Mutations in a nanobody designed against FliT

The target was the flagellar protein FliT from Silvimonas: MVAPDMQAVYGEMEACCARMLLSAQSRDWDDFLQTAGRFNEISNTLGDIDWQGMQQDQRETLAMLMRTAQAQIDAIVPLAMARRQELMGSIRSLQTGDKMRRMYGS

The starting nanobody, numbered sequentially along its chain, was: QVQLVQSGGGLVQAGGSLRLSCAASVRTSSLIFIGWYRQAPGKQRELVADIFGGVLIIYADSGKGRFTISRDNAKNTVYLQMNRLKPEDTAVYYCHAIVNDDEDSDAWGQGTQVTVSS

This is the structural model for those sequences.
């Protein structure tokens, strides 16, 4: 197998993070989950980075891609926490309504 | 619907470690959240750790730095590794998942007792 182009692979992973952020901002959670699955597939094909085997411009480009992806992930966290609160509130509301319906009979 | 079957837990001395497991009846990739809650006697159920979208990990402050959530997608299983356990970690631990579907339904595991003696 030919060794993968590390810049291209990390570029695709950064693109996944960017799309996940846009999906979370637009509340498109189906697209978010699909893109997260793609990100996980790519990440599962990676080994350890050989920093010593890279030229300086390659290292700088790769580090920039990783920092950008990390910043996008950091921006997703509060959106995910807000989504969690929203879902837990909705679930509790449905459970309360069902409990009251049972109390009044059927 | 989704079934969550827990294993692990038990009695451990303070400073010890335990690993909890939660096996899901569906692929964990179909769960927008899967994680762990706990409930100590006389207290409300509280979040411990969660995985959002299969990629983001969220930890509550109480276990941060000591607890690690992970998953094995091949086994549809989520783990909670608990290190440097303290008596205040004594609680029933529950696995919880929220499904990404039109109904926003959820499921709870059966619970497992963790008891940390001093």
């Amino acid at each position: 197998m030919v060794a993968p182009d590390m810049q291209a692979v990390y570029g695709e992973m950064e693109a996944c993070c960017a799309r996940m952020l846009l999906s979370a901002q637009s509340r498109d959670w189906d697209d978010f989950l699909q893109t997260a699955g793609r990100f996980n597939e790519i990440s599962n094909t990676l080994g350890d980075i050989d920093w010593q085997g890279m030229q300086q411009d390659q290292r700088e480009t790769l580090a920039m891609l990783m920092r950008t992806a990390q910043a996008q992930i950091d921006a997703i966290v509060p959106l995910a926490m807000a989504r969690r609160q929203e879902l837990m509130g909705s679930i509790r509301s449905l459970q309360t309504g069902d409990k009251m319906r049972r109390m009044y009979g059927s | 619907q989704v079934q969550l079957v827990q294993s692990g837990g038990g009695l451990v001395q303070a400073g010890g470690s335990l690993r909890l497991s939660c096996a899901a009846s569906v692929r964990t990739s179909s769960l927008i959240f899967i994680g762990w809650y706990r409930q100590a006697p006389g207290k409300q159920r509280e979040l411990v750790a969660d995985i959002f979208g299969g990629v983001l990990i969220i930890y509550a402050d109480s276990g941060k730095g000591r607890f690690t959530i992970s998953r094995d997608n091949a086994k549809n299983t989520v783990y909670l590794q608990m290190n440097r356990l303290k008596p205040e970690d004594t609680a029933v631990y529950y696995c919880h998942a929220i499904v990404n579907d039109d109904e926003d339904s959820d499921a709870w595991g059966q619970g497992t007792q963790v008891t940390v003696s001093s």

All structures and binding effects described here were predicted by computation, not measured in a laboratory.

Candidate 1. Carrying Asp106→Glu, the nanobody was predicted to bind no differently from the starting design. This CDR3 residue rested against the target's Ile91 both before and after the mutation. The extra methylene preserved the charge and found no new partner, and Asp106 stayed.

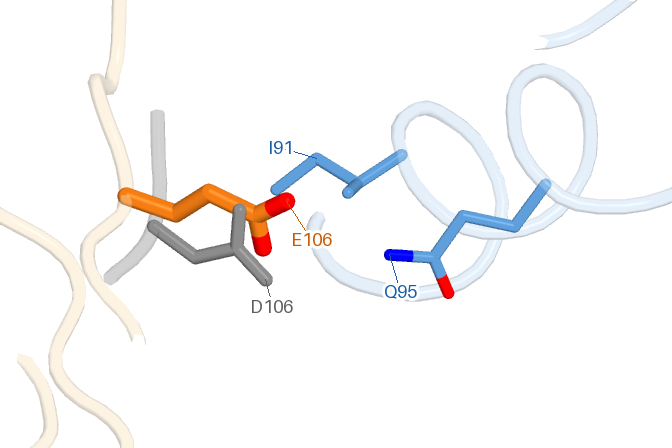
Asp106→Glu beside target Ile91 and Gln95, with the old side chain gray, the new one orange and target residues blue. In every panel, a dashed line is a polar contact in that particular model; some don't hold up in repeat predictions, and the text doesn't count them.

Candidate 2. With Gly54→Leu in CDR2, the predicted association was disfavored relative to the best design so far. The glycine backbone had formed a hydrogen bond with target Asn40. Leucine lost that bond and only grazed the target's Leu33, Gly37 and Asn40, so its greasy side chain apparently offered too little in exchange.

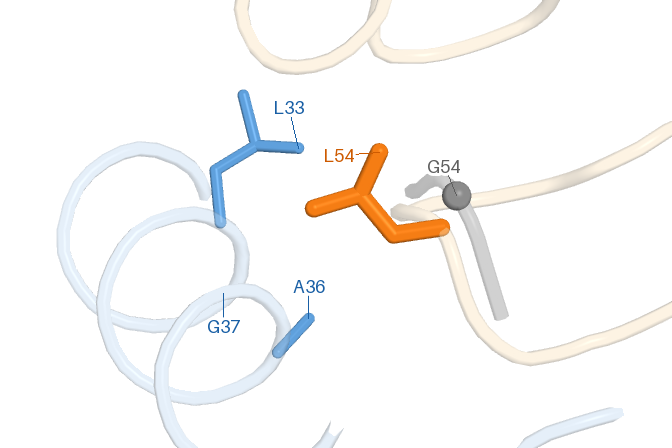
Gly54→Leu with target Leu33, Ala36 and Gly37.

Candidate 3. The Val55→Tyr variant was expected to bind about as well as the best design so far. In CDR2, valine had packed against target Ala36 and Phe39. Tyrosine kept Phe39, gave up Ala36 and reached Asn40 and Ile73, while the binder's Asn100 gained a hydrogen bond to target Arg83. There seemed to be room for a ring here, but no net benefit, and Val55 was retained.

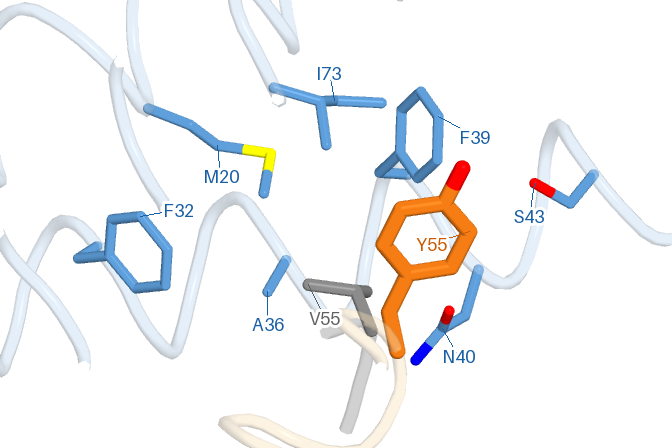
Val55→Tyr among target residues including Ala36, Phe39, Asn40 and Ile73.

Candidate 4. Relative to the best design so far, Phe52→Trp + Asp104→Tyr + Asp106→Gly made the predicted interaction far weaker. Phe52 of CDR2 had sat against target Trp29, Phe32 and Ala80, while in CDR3 Asp104 had touched target Leu87 and Asp106 target Ile91. The variant could not be placed reliably on the target, leaving no new contacts to examine. This candidate alone could not show which mutation was responsible.

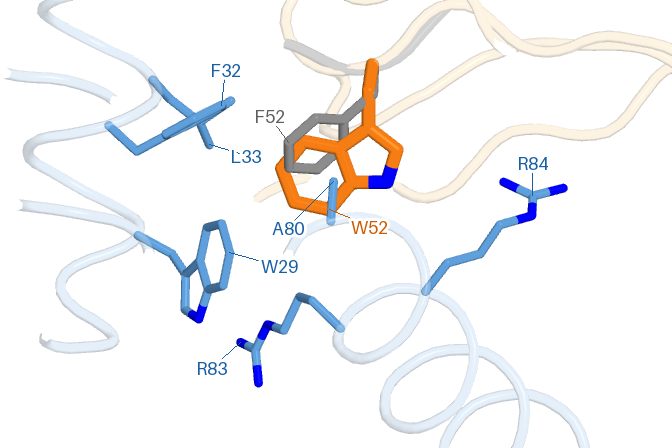
Phe52→Trp with surrounding target residues, including Trp29, Phe32 and Ala80.

Candidate 5. Under Asp50→Asn, the computed affinity moved downward. Asp50 in CDR2 had made a salt bridge with target Arg84, whereas asparagine hardly reached that residue. The two side chains are nearly the same size, so the loss pointed to the negative charge as the useful feature. Asp50 stayed.

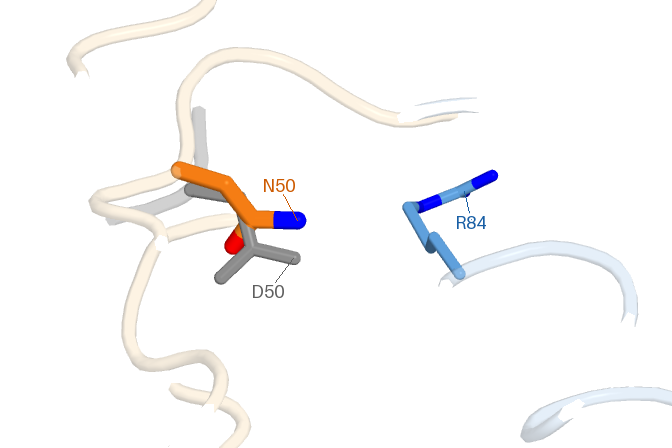
Asp50→Asn next to target Arg84.

Candidate 6. Carrying Phe52→Trp alone, the nanobody was predicted to be a far weaker binder than the best design so far. The phenylalanine's packing against target Trp29, Phe32 and Ala80 gave way to an uncertain binding arrangement. The larger indole probably did not fit between these helical residues. This mutation was enough to produce the kind of loss seen in candidate 4, though it said nothing about the other two mutations there.

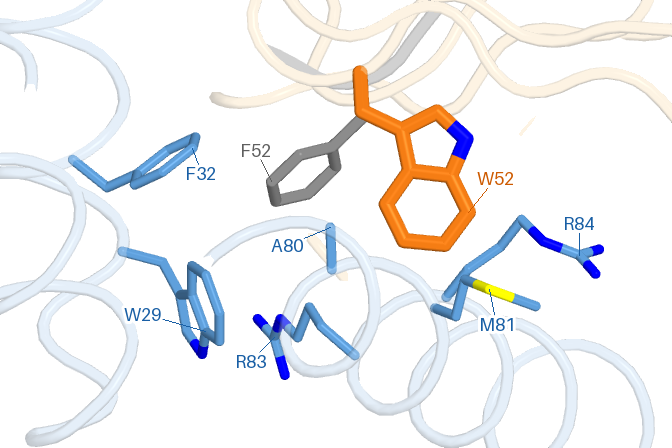
Phe52→Trp amid target Trp29, Phe32, Ala80, Met81, Arg83 and Arg84.

Candidate 7. For the nanobody carrying Leu56→Trp, the modelled association was strongly disfavored relative to the best design so far. Leu56 in CDR2 had leaned on target Ile76, and with tryptophan no dependable complex emerged. Both residues are hydrophobic, which suggested that the rigid double ring was too bulky for this spot.

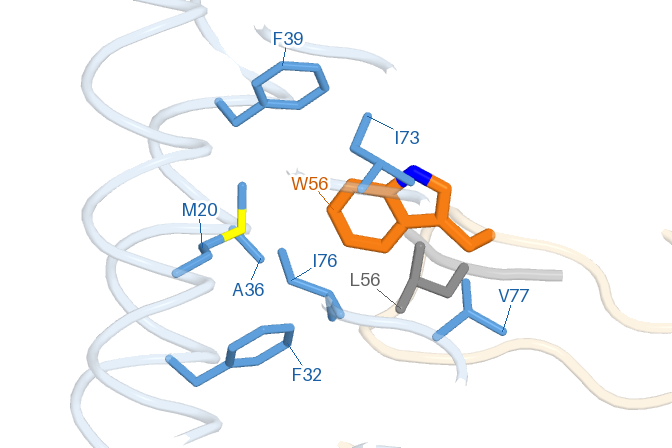
Leu56→Trp near target Phe32, Phe39, Ile73, Ile76 and Val77.

Candidate 8. The Gly54→Asn variant was predicted to bind about as well as the best design so far. Asparagine preserved the backbone hydrogen bond to target Asn40 that leucine had lost. The position therefore did not seem to require glycine, provided that bond survived. With no gain from the change, Gly54 remained.

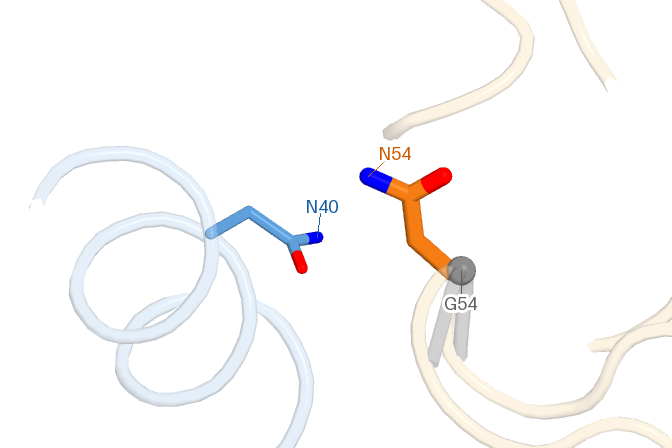
Gly54→Asn beside target Asn40.

Candidate 9. Relative to the best design so far, Gly53→Asn + Ile58→Thr + Asn100→Ser made the computed interaction weaker. In CDR2, Asn53 packed against target Phe32, which glycine had only brushed, and Thr58 met target Arg84 in place of isoleucine's partner, Met81. In CDR3, serine lost Asn100's hydrogen bond to target Asp30 and its contact with target Leu33. The binder also shifted, bringing its Phe52 onto target Arg83 and taking its Asp104 off target Leu87. The losses may have outweighed the gains, but no single mutation could be blamed.

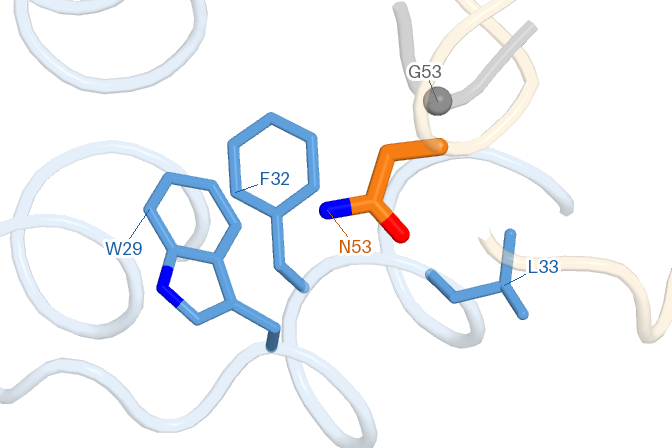
Gly53→Asn with target Trp29, Phe32 and Leu33.

Candidate 10. Under Phe33→His in CDR1, the predicted affinity moved upward. Phenylalanine had packed against target Arg84 and Leu87, whereas histidine lay against Met88, and the nanobody settled differently. Its Phe52 left target Phe32 and gained Arg83, Arg84 and Leu87. The binder's Leu56 lost target Ile76, and its Asp104 lost target Leu87. The benefit may have come from this reseating more than from histidine's own contact. This became the best design so far.

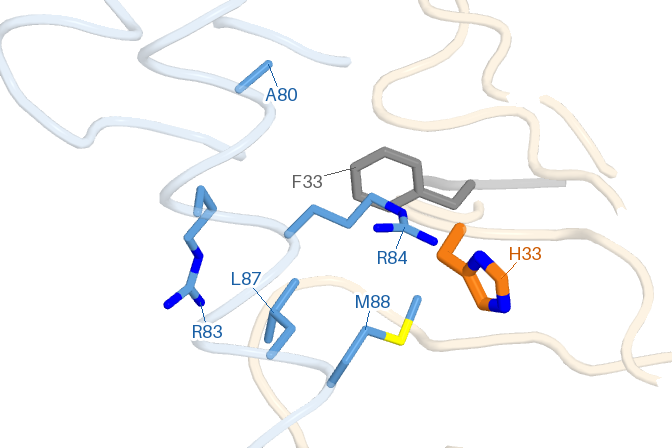
Phe33→His with target Ala80, Arg83, Arg84, Leu87 and Met88.

Candidate 11. Carrying Phe52→Leu, the nanobody was predicted to bind far more weakly than the best design so far. In the His33 design, the Phe52 ring had spanned target Ala80, Arg83, Arg84 and Leu87, and with leucine the binder's placement became unreliable. This particular seating may have depended on a flat ring lying against the arginine side chains.

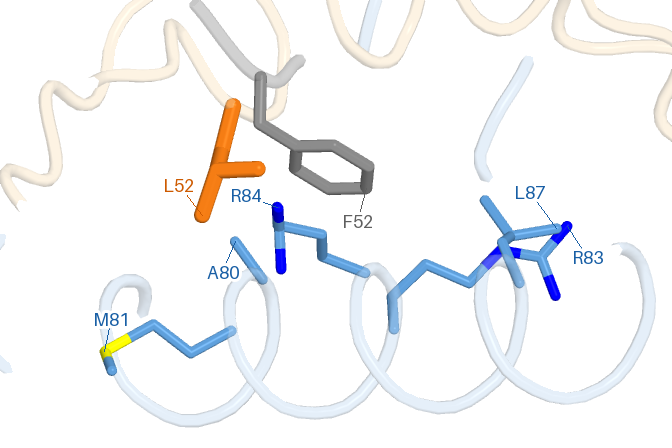
Phe52→Leu among target Ala80, Met81, Arg83, Arg84 and Leu87.

Candidate 12. With Ile32→Tyr + His96→Arg + Asp101→Leu, the computed association was heavily disfavored relative to the best design so far. Ile32 in CDR1 had contacted target Leu87. In CDR3, His96 had contacted target Leu94, and Asp101 had just skimmed target Asp30. No trustworthy arrangement was found for the variant. Added bulk or added positive charge near the target's arginines could have been costly, but the three effects could not be separated.

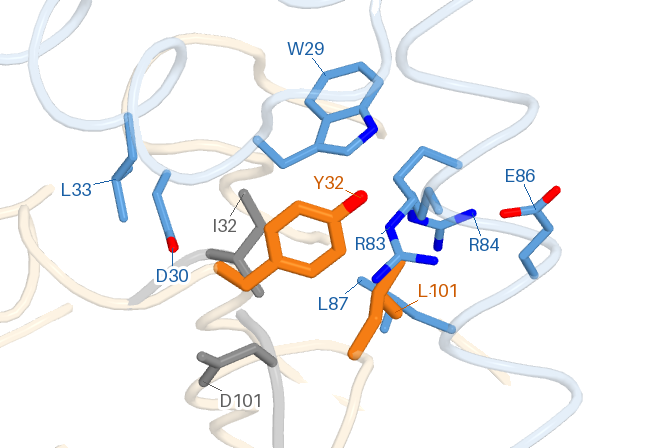
Ile32→Tyr and Asp101→Leu, overlaid on the earlier design's pose, near target residues including Asp30, Arg83 and Leu87.

Candidate 13. The Asp101→Tyr variant was expected to bind far less avidly than the best design so far. Aspartate had made only a glancing contact with target Asp30, yet with tyrosine the complex could not be modelled with confidence. The contacts did not explain so large a loss. Candidate 12 had also made this residue hydrophobic, so a role for Asp101 in the loop's shape or charge was possible.

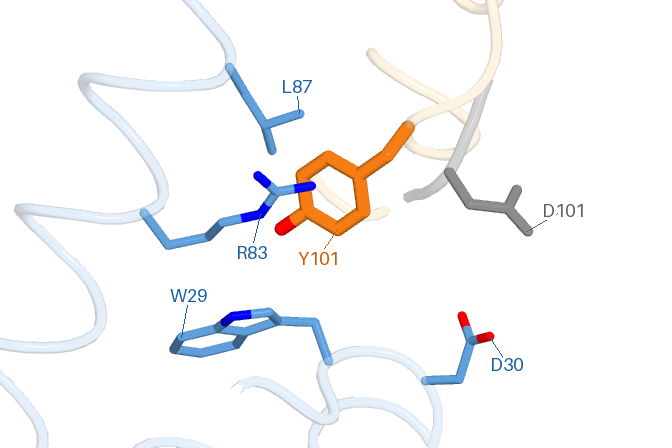
Asp101→Tyr, overlaid on the earlier design's pose, with target Trp29, Asp30, Arg83 and Leu87.

Candidate 14. Relative to the best design so far, Ile32→Glu + His33→Phe + Asp104→Pro made the predicted interaction stronger. Glu32 kept isoleucine's contact with target Leu87, added Leu33 and formed a salt bridge with Arg83. The restored Phe33 traded target Met88 for Arg84 and Leu87. Asp104 had lacked a steady partner, but proline packed against target Leu87, Ile91 and Leu94.

The binder shifted again. Its Phe52 regained target Phe32 while leaving Arg84 and Leu87, its Leu56 regained target Ile76, its framework Tyr37 met target Arg84, and its Val55 lost target Phe32. The new charge pair and the nonpolar ring on a hydrophobic patch both made chemical sense, although neither was tested alone. All three mutations were carried forward.

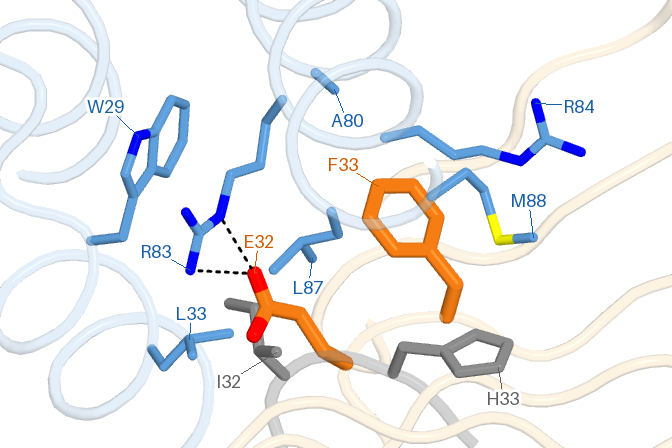
Ile32→Glu and His33→Phe with target residues including Leu33, Arg83, Arg84 and Leu87.

Candidate 15. Under Leu56→Ile, the modelled affinity rose. Leucine had by now been packing against target Ile73, Ile76 and Val77, and isoleucine kept all three while adding Phe32. Moving the branch point without adding volume apparently suited this hydrophobic patch, consistent with the earlier cost of tryptophan. This became the best design so far.

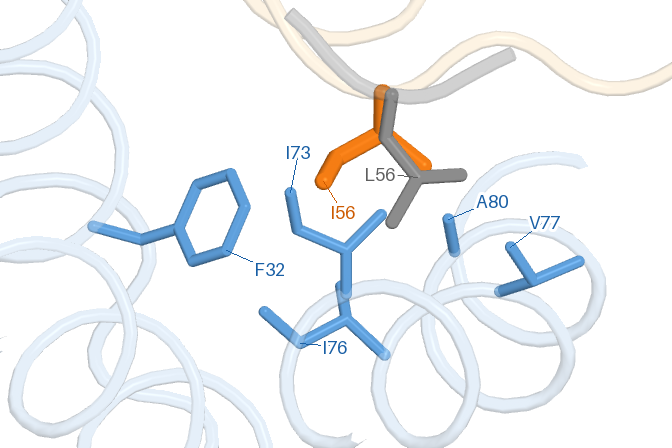
Leu56→Ile against target Phe32, Ile73, Ile76, Val77 and Ala80.

Candidate 16. Carrying Leu31→Phe + Phe52→Leu + Glu103→Asp, the nanobody was predicted to bind about the same as the best design so far. Position 31 in CDR1 had no lasting target contact with either residue, and position 103 in CDR3 stayed on target Leu94. Leu52 kept target Trp29, Phe32 and Ala80 but lost Leu33 and Arg83, while the binder's Gly53 gained a backbone hydrogen bond to target Asn40. Leucine was thus tolerated here, unlike in candidate 11, perhaps because of the different seating, the added contacts elsewhere or the accompanying mutations. None of the three was kept.

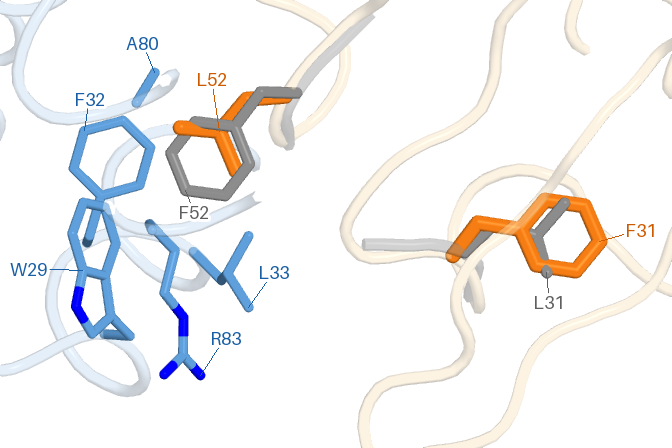
Phe52→Leu and Leu31→Phe with target Trp29, Phe32, Leu33, Ala80 and Arg83.

Candidate 17. For the nanobody carrying Phe33→Trp + Ile57→Gln + Ile98→Leu, the predicted association was disfavored relative to the best design so far. Trp33 kept target Arg84 and gained Ala80, but lost Arg83 and Leu87. Gln57 in CDR2 gave up a faint contact with target Val77. Leu98 in CDR3 held target Leu87 and Met88 but lost Ile91, and the binder's Pro104 came off target Leu87. Thinner packing around that leucine and Ile91 was a plausible cause, though it could not be assigned to one mutation.

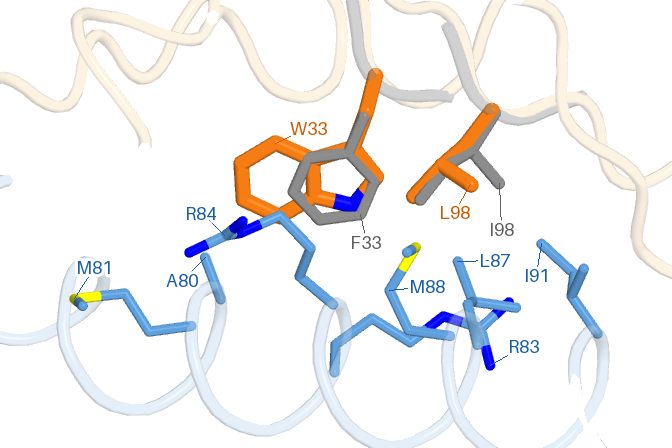
Phe33→Trp and Ile98→Leu with target residues including Ala80, Arg84, Leu87, Met88 and Ile91.

Candidate 18. The Asp106→Glu variant, now made in the updated design, was expected to bind about as well as the best design so far. Either acid rested on target Ile91. The hydrogen bond between the binder's Tyr37 and target Arg84 disappeared without an evident penalty. As in candidate 1, the longer side chain offered no advantage, and Asp106 stayed.

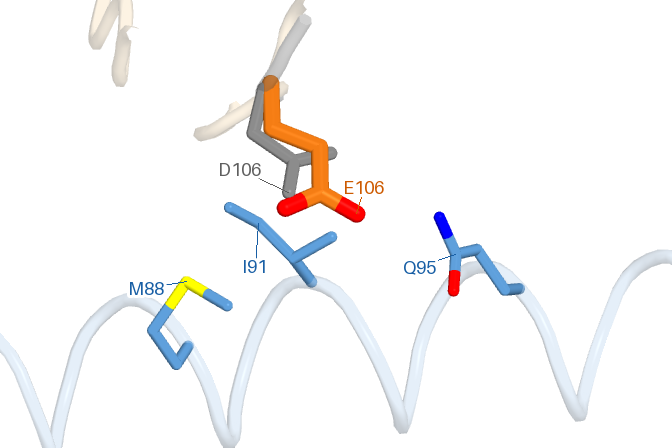
Asp106→Glu near target Met88, Ile91 and Gln95.

The best design overall was candidate 15, which had a confidently modelled interface and was predicted to bind far better than the start. It differed from the start by Ile32→Glu + Leu56→Ile + Asp104→Pro, position 33 having returned to phenylalanine.

Its sequence was: QVQLVQSGGGLVQAGGSLRLSCAASVRTSSLEFIGWYRQAPGKQRELVADIFGGVIIIYADSGKGRFTISRDNAKNTVYLQMNRLKPEDTAVYYCHAIVNDDEPSDAWGQGTQVTVSS

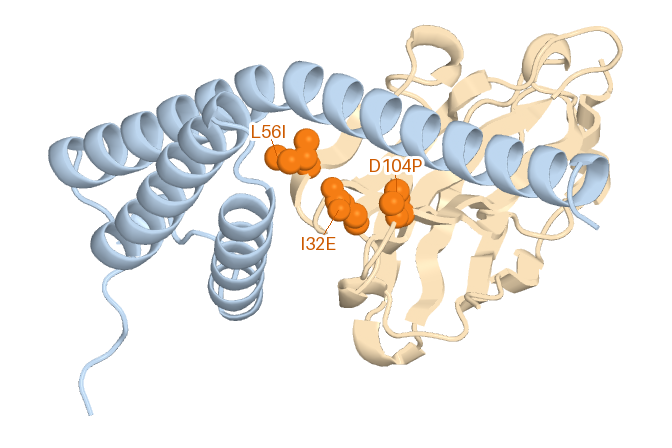
The whole final complex, with the target pale blue, the binder pale orange and the side chains that differ from the start as orange spheres.

Against FliT, the predictions favored closely fitted hydrophobic packing on the helices, combined with acids facing the two interface arginines. The binder's Asp50 paired with target Arg84, and removing its charge weakened predicted binding. Glu32 paired with target Arg83, although its benefit was seen only as part of a combination.

In CDR2, the favored residues were phenylalanine at 52, against target Trp29, Phe32, Leu33, Ala80 and Arg83, and isoleucine at 56, against target Phe32, Ile73, Ile76 and Val77. The binder's Val55 and Ile58 extended this nonpolar surface. Target Leu87, Met88, Ile91 and Leu94 were covered mainly by the compact Ile98 and Pro104 of CDR3. Binder position 33 suited a single ring, with histidine ahead in the early design and phenylalanine present in the final one.

The predictions argued against tryptophan at binder positions 52 and 56, leucine at 54 and tyrosine at 101, and leucine at 52 was tolerated in only one of its two settings. Tyrosine at 55, asparagine at 54 and glutamate at 106 made little difference. No single substitution was favored for adding bulk; the gains came with changes in shape, charge pairing and seating.